# Substitutions in a minibinder against a Bacillota anti-sigma factor antagonist

The target was an anti-sigma factor antagonist from Bacillota, or possibly one domain of it.

Target sequence: MYVEMMLINERVIVKMEDRIKKRGNQLIVYVPKELDHHFAEQITPQVDKELDKGLIKQLVFDFSETGFMDSSGIGMIMGRKRILSYSKGTVAAIHVNDRVLKIMQLSGIYKHIEISQEPVWNYRVR

Starting minibinder: QSELAEAFREYSPETLRAMAAAAIELFAEVRDPRLKRVIAEMVRAIREADPGYFDYEELIRRRLGGSPDAERMLRLIRQ

The two are predicted to dock like this:
Amino acid sequence: MYVEMMLINERVIVKMEDRIKKRGNQLIVYVPKELDHHFAEQITPQVDKELDKGLIKQLVFDFSETGFMDSSGIGMIMGRKRILSYSKGTVAAIHVNDRVLKIMQLSGIYKHIEISQEPVWNYRVR
Amino acid sequence: QSELAEAFREYSPETLRAMAAAAIELFAEVRDPRLKRVIAEMVRAIREADPGYFDYEELIRRRLGGSPDAERMLRLIRQ
Repeated sequence: MYVEMMLINERVIVKMEDRIKKRGNQLIVYVPKELDHHFAEQITPQVDKELDKGLIKQLVFDFSETGFMDSSGIGMIMGRKRILSYSKGTVAAIHVNDRVLKIMQLSGIYKHIEISQEPVWNYRVR
Repeated sequence: QSELAEAFREYSPETLRAMAAAAIELFAEVRDPRLKRVIAEMVRAIREADPGYFDYEELIRRRLGGSPDAERMLRLIRQ
């Protein structure tokens, strides 16, 4: 039991590390199927660590896999926008579907971040 | 205080109240219980962010009446 709990935690940590990618001054977060409080709590320290270095100019949330987001997710994104605004950095949400867009519109978050609904195109793999 | 309420403090009380009114109307329109919960949590965060003594529970009653949606939203707000 105790060992199994530790192994589960290690798997979660590894999965969260696969969710962040740094490309120059851009930090990309790959959001899972649901952006909930569990993901927000796990990913936020890792994002903030990179933002604290002062080198990130754009934080990108990739919603390609995402079909739902709760209030914790909204708060996390808006909180990171506040942090980046001090250094004139920006936040973007890409590959946002209609359901997640509806949630973003309700919160007013669209006034503060870039939102793109460009779909993931599979026709390029022909 | 939640990060969402902190973010909402950047909005004027007039804007917060308009956002809450719109969210309350949408609460009755959506069918998905998970989305209803998100909407209620946003109104709760709006209330936390509003520095004034605005009665958001009365706003819910005015917009939703005595419907089951009104009772459900009030319960969620009071948590």

All structures and binding outcomes described here were computed, and none was measured in a laboratory.

## L4T+L35R

Binder L4, in helix 1, lay against target S71, I74 and G75, while binder L35, in helix 3, rested on target I103. With L4T+L35R, the variant came out far behind the starting design in the prediction. It had no reliable bound pose, but shortening one leucine and putting a charge in place of the other plausibly spoiled the hydrophobic packing.

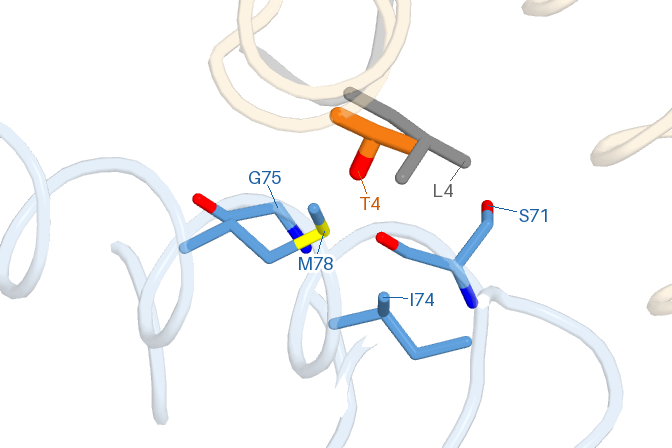
L4T laid onto the earlier pose, with the old side chain gray, the new one orange and target S71, I74, G75 and M78 blue. Dashes in these pictures mark polar contacts in a single prediction; the discussion ignores those that don't recur across predictions.

## R34K+V38K

In helix 3, binder R34 formed a salt bridge with target E34 and leaned on F68, and binder V38 covered target F68 and D70. Changing both to lysine made the design much less likely to bind, by the model, and the starting sequence remained the working design. The variant could not be placed with confidence. Lysine may have been a poor replacement for a compact valine beside an aromatic ring, although either substitution could have been responsible.

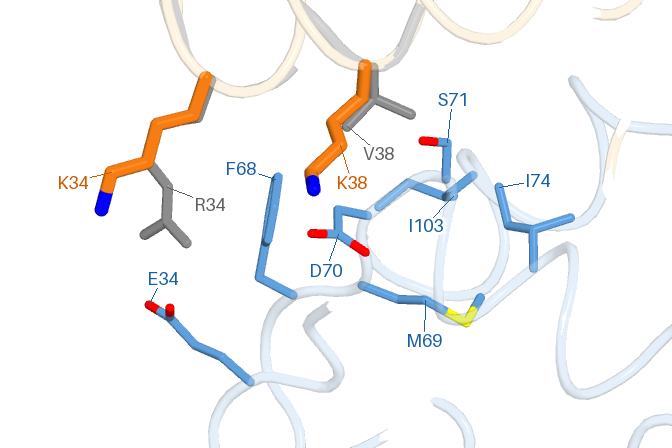
R34K+V38K laid onto the earlier pose, near target E34, F68 and D70.

## Y11W+L26E

Binder Y11, in a loop, sat against target H112 and hydrogen-bonded to it and to the G108 backbone. Binder L26, in helix 2, touched target L106. Y11W+L26E outperformed the start by a wide margin in silico and became the working design.

The tryptophan gave up the hydrogen bonds and spread across target M78, G108 and H112. The glutamate kept the L106 contact and added a salt bridge to target K102. A broader ring and a complementary charge could each have helped, and their shares could not be separated.

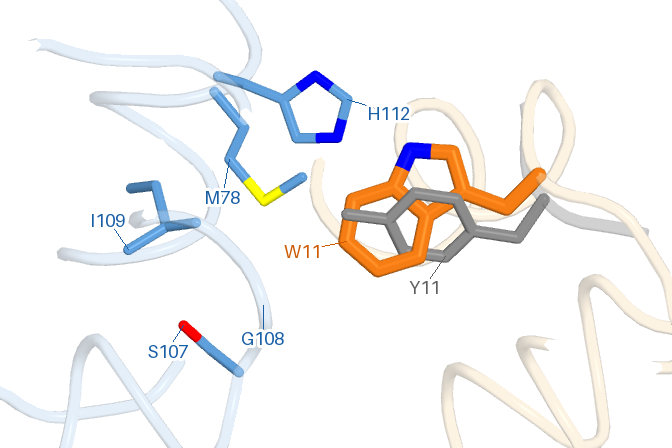
Y11W among target M78, S107, G108, I109 and H112.

## E10R+E26R

This variant reversed the charges of binder E10 and E26, which paired with target R82 and K102, respectively. It was predicted to destabilize the complex and was dropped. Binder R10 still lay along R82, now bringing like charges together, and binder R26 kept target L106 but lost K102. Binder M42 also slipped off target I74. The likely trouble was positive charge facing an already basic surface.

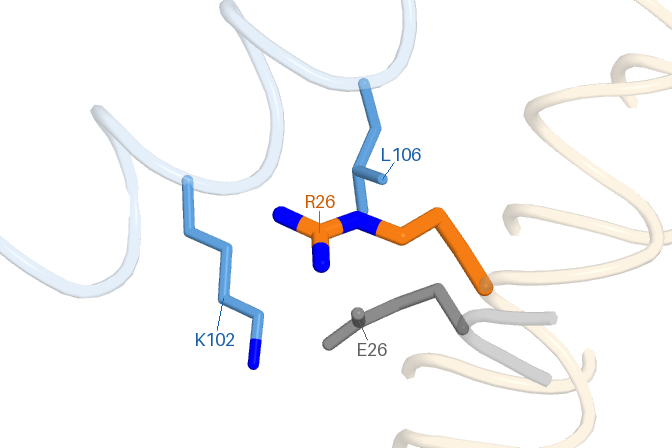
E26R beside target K102 and L106.

## A7N+V38P

Binder A7 sat against target M78, and binder V38 against target F68 and D70. A7N+V38P underperformed badly in silico and gave no trustworthy pose. Proline lacks the backbone NH that a helix needs and may have distorted helix 3, while asparagine would have brought a polar amide up to a methionine.

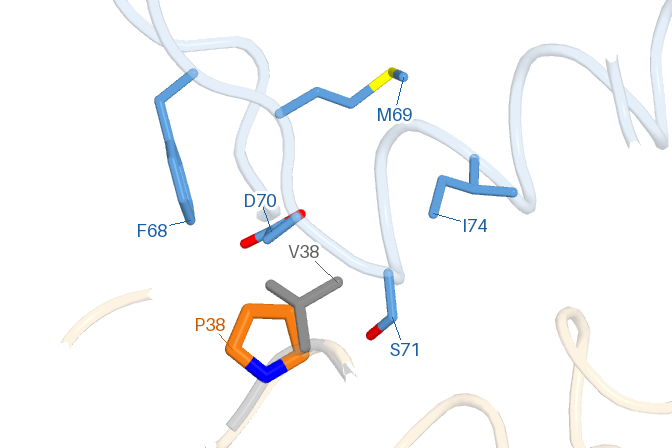
V38P laid onto the earlier pose, near target F68, M69 and D70.

## L35N+E41N

Asparagine replaced both binder L35, which touched target I103, and binder E41, which lay against target S71 and hydrogen-bonded to it. The pair was predicted to be severely damaging.

Binder N35 met target F68 instead of I103, and binder N41 only grazed S71. The disturbance spread: binder L4 lost target G75, binder F8 and W11 lost target M78, and W11 picked up target K111. That pattern suggested that short polar side chains on helix 3 had let the whole binder shift.

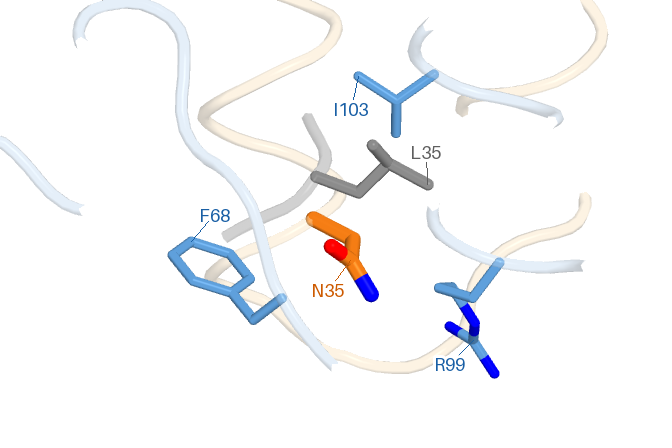
L35N with target F68, R99 and I103.

## L4V+L35A

Here binder L4, on target S71, I74 and G75, was trimmed to valine, and binder L35, on target I103, to alanine. By the model, this variant was far less likely to bind. No dependable pose emerged. Both replacements were nonpolar, so hydrophobicity alone seemed insufficient, and at least one site probably needed the reach of a larger side chain.

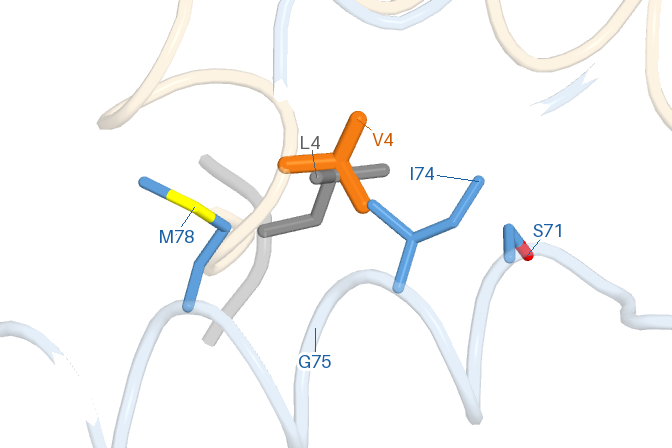
L4V with target S71, I74, G75 and M78.

## E6R+M19I

Binder E6 only brushed target R82, and binder M19, in helix 2, rested on target S107. E6R+M19I came out ahead in the prediction and was carried forward.

The contacts did not explain the gain. Binder R6 remained at the margin of R82, and binder I19 made only glancing contact with target L106, S107 and G108.

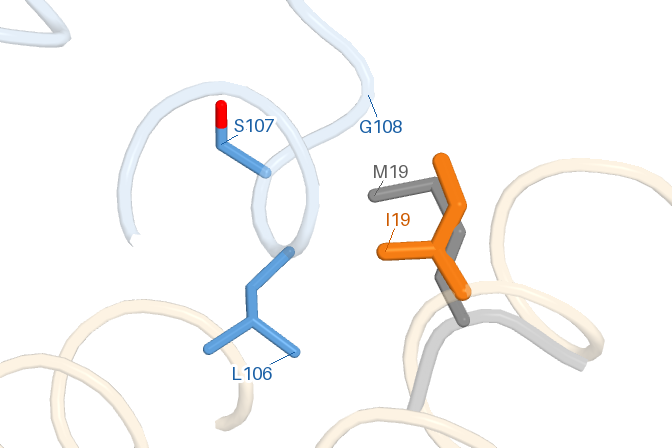
M19I near target L106, S107 and G108.

## L4F+I19V

L4F enlarged the binder leucine lying over target S71, I74 and G75, and I19V shortened the binder residue skimming target L106, S107 and G108. Together they were predicted to destabilize the complex greatly, and the binding mode was left uncertain. A rigid ring may have fitted poorly against the target helix, though a cost from the valine could not be excluded.

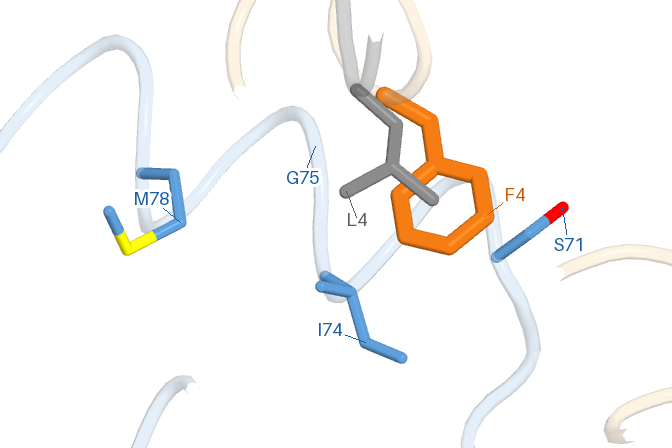
L4F with target S71, I74, G75 and M78.

## F8Y+M73V

Binder F8 touched target M78, whereas binder M73, in helix 5, had no persistent partner on the target. F8Y+M73V was predicted to be tolerated, with no clear advantage, and was not adopted. The tyrosine traded the M78 contact for a hydrogen bond to the target S107 backbone, perhaps an even exchange. Binder V73 stayed out of the interface.

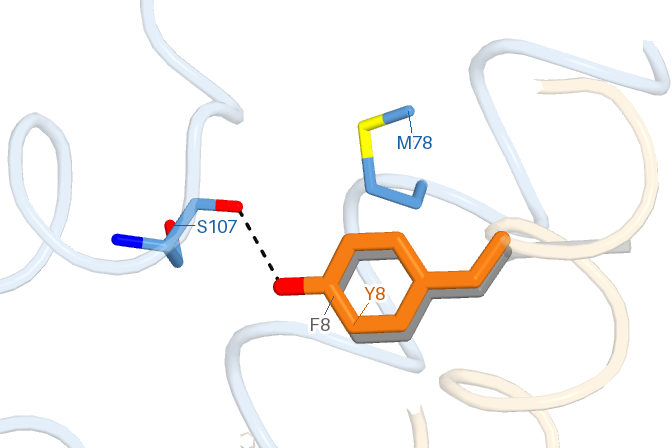
F8Y beside target M78 and S107.

## E3R+E26D

Binder E3 lay on target G75 and paired with R80, and binder E26 ran along target L106 and K102, forming a salt bridge with the lysine. E3R+E26D fell far behind the working design in the prediction.

Binder R3 touched target G75 and M76 but carried its positive charge close to R80. Binder D26 kept L106 and lost K102, probably because aspartate is a methylene shorter, and binder M42 lost target I74. Poorer charge pairing at either site could have accounted for the result.

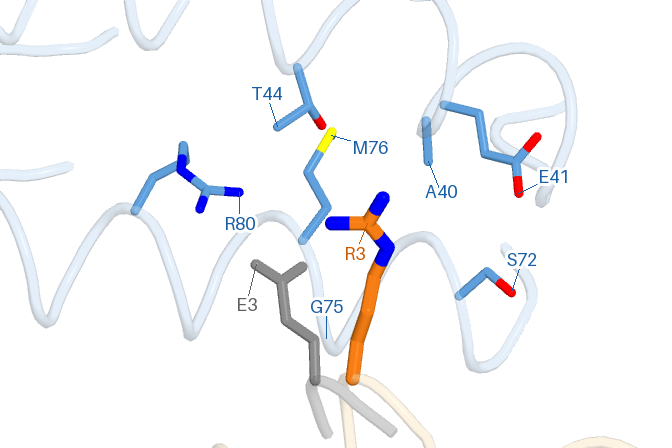
E3R with target G75, M76 and R80 among its neighbours.

## L4S+W11I

Binder L4 covered target S71, I74 and G75, and binder W11 spanned target M78, G108 and H112. The model made L4S+W11I much less likely to bind and offered no convincing placement. Both substitutions removed nonpolar surface, which presumably left too little to seat helix 1 and the following loop.

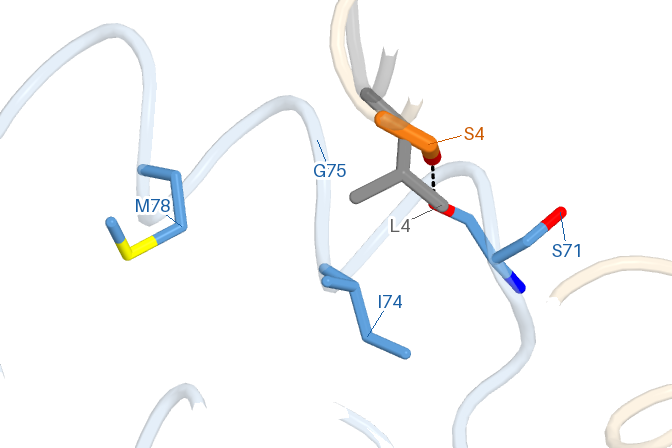
L4S with target S71, I74, G75 and M78.

## E26D+D32F

This variant altered binder E26, which paired with target K102 and touched L106, and binder D32, a loop residue salt-bridged to target R99. It underperformed the working design heavily in silico. The pose was too uncertain to read, but phenylalanine could not have kept the salt bridge to R99, and aspartate may again have fallen short of K102.

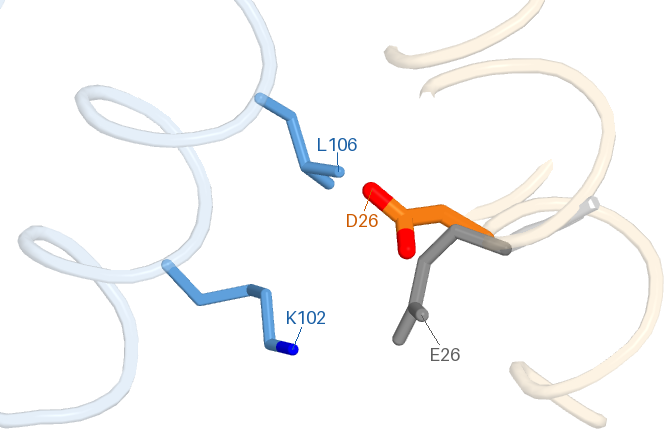
E26D laid onto the earlier pose, beside target K102 and L106.

## E10W+L35I

Binder E10 lay along target R82 in a salt bridge, and binder L35 met target I103. E10W+L35I came out about level in the prediction, so the working design was unchanged.

Binder I35 preserved the I103 contact, suggesting that an aliphatic side chain of leucine's size sufficed. Binder W10 rested on R82 without the charge pair, so that salt bridge was apparently dispensable or offset by the new packing.

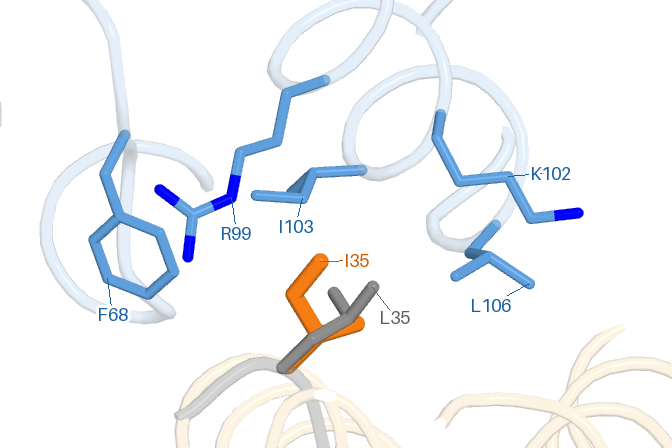
L35I among target F68, R99, K102, I103 and L106.

## A22R+M42I

Binder A22, in helix 2, made no lasting contact with the target, while binder M42, in helix 3, nestled against target I74, L106 and S107. A22R+M42I was predicted to be advantageous and became the working design.

Binder I42 kept the same partners, binder R22 remained unengaged, and binder W11 gained target I109. The less flexible isoleucine may have filled the site more neatly, but arginine could also have acted indirectly.

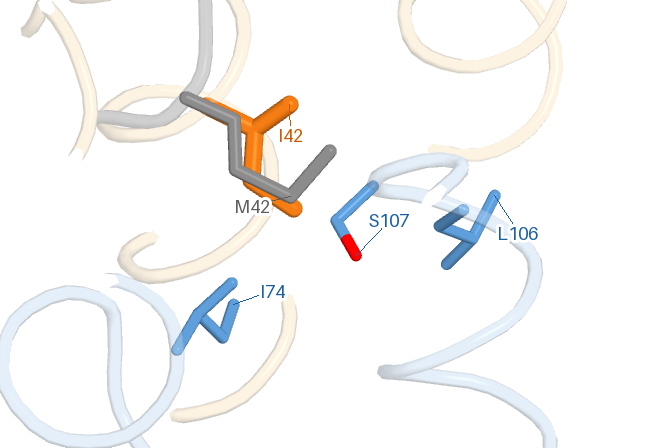
M42I against target I74, L106 and S107.

## L4W+R34E

Tryptophan replaced binder L4 over target S71, I74 and G75, and glutamate replaced binder R34, the partner of target E34 and F68. The combination was predicted to be highly damaging.

Binder W4 touched the same residues as leucine had. The new glutamate kept F68 and formed a salt bridge with target R99, while the link to target E34 was lost. These contacts did not readily explain so large a drop, though an oversized ring or the switch of charge partner might have contributed.

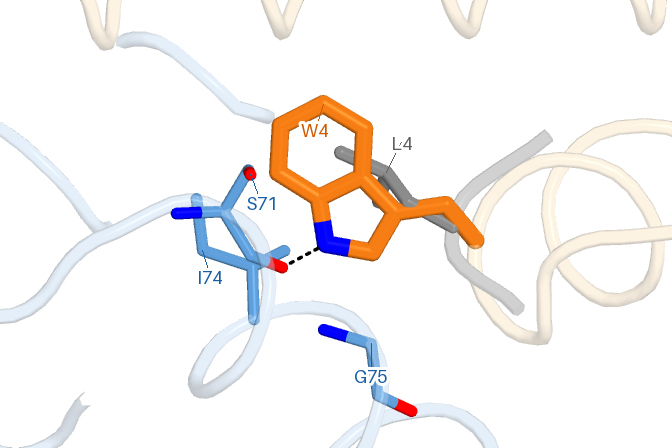
L4W with target S71, I74 and G75.

## F8Y+T15S

In the working design, binder F8 now only skimmed target S107, and binder T15, in helix 2, had no regular target contact. F8Y+T15S performed about as well in silico and was not kept. Tyrosine again hydrogen-bonded to the S107 backbone, binder S15 stayed clear of the target, and binder E26 added packing against target K102. The hydrogen bond may have done little more than repay the cost of taking a hydroxyl out of water.

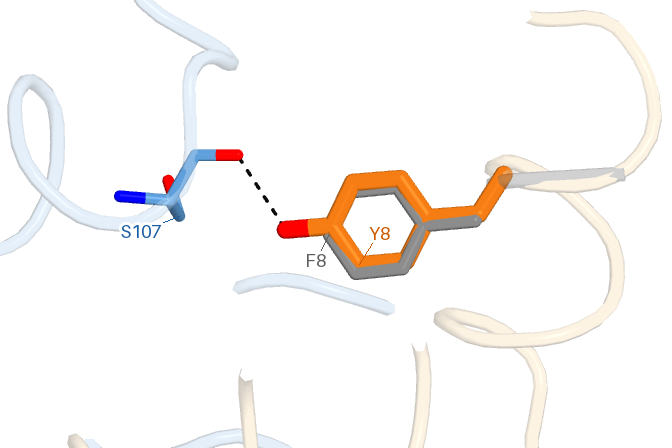
F8Y beside target S107.

## A7K+E10Q

Binder A7 abutted target M78, and binder E10 paired with target R82. A7K+E10Q came out behind in the prediction and was set aside.

Binder K7 reached target M78 and G79, binder F8 regained M78, and binder Q10 stayed on R82 without a salt bridge. Since losing that bridge had been tolerated in E10W+L35I, a long cationic side chain near this basic patch was a reasonable suspect, though it was not tested alone.

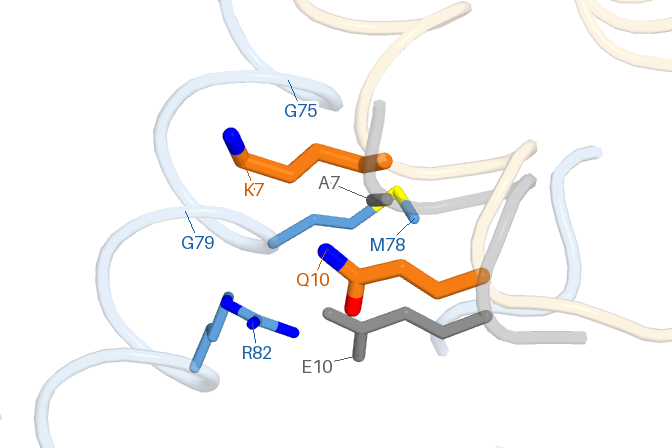
A7K+E10Q with target G75, M78, G79 and R82.

## The final design: E6R+Y11W+M19I+A22R+L26E+M42I

The best design combined Y11W+L26E, E6R+M19I and A22R+M42I. It far outperformed the starting minibinder in silico, and its interface was modelled with confidence.

Final sequence: QSELARAFREWSPETLRAIAARAIEEFAEVRDPRLKRVIAEIVRAIREADPGYFDYEELIRRRLGGSPDAERMLRLIRQ

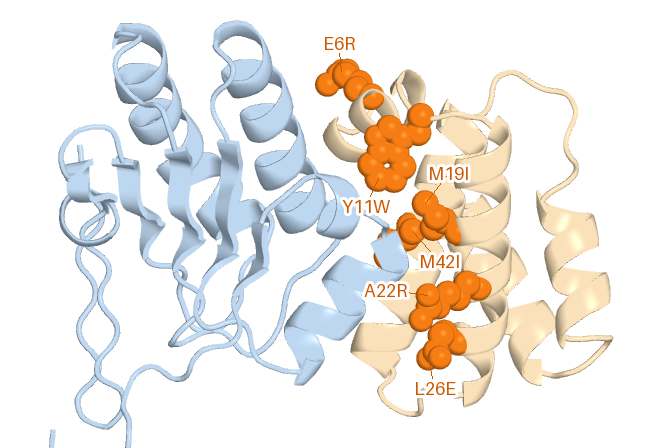
The whole final complex, with the target pale blue, the binder pale orange and the side chains that differ from the start as orange spheres.

## What the predictions favored

The predictions favored a nonpolar binder face with closely matched side-chain sizes, although substitutions always came in pairs, so each preference remained an inference. Leucine suited binder position 4, over target S71, I74 and G75, and every variant with a smaller or an aromatic residue there fell far behind. Target M78 was best served by a small alanine at binder position 7 and a broad tryptophan at 11, which also reached target G108, I109 and H112. Along binder helix 3, the favored residues were leucine or isoleucine at 35 against target I103, valine at 38 against target F68 and D70, and isoleucine at 42 against target I74, L106 and S107. Binder I39, on target L106, was never varied.

Around that face, the model preferred complementary polar groups. Binder E3, E26 and D32 met target R80, K102 and R99, respectively, with glutamate's length apparently needed at 26. Binder R34 paired with target E34, and binder E41 hydrogen-bonded to target S71. Binder positions 8 and 10 had some latitude, accepting tyrosine and tryptophan, respectively, without clear gain.

The predictions argued against positive charge at binder positions 3, 7, 10 and 26, against small or polar replacements for the interface leucines, and against lysine or proline at 38. Extra contacts alone did not reliably improve predicted binding.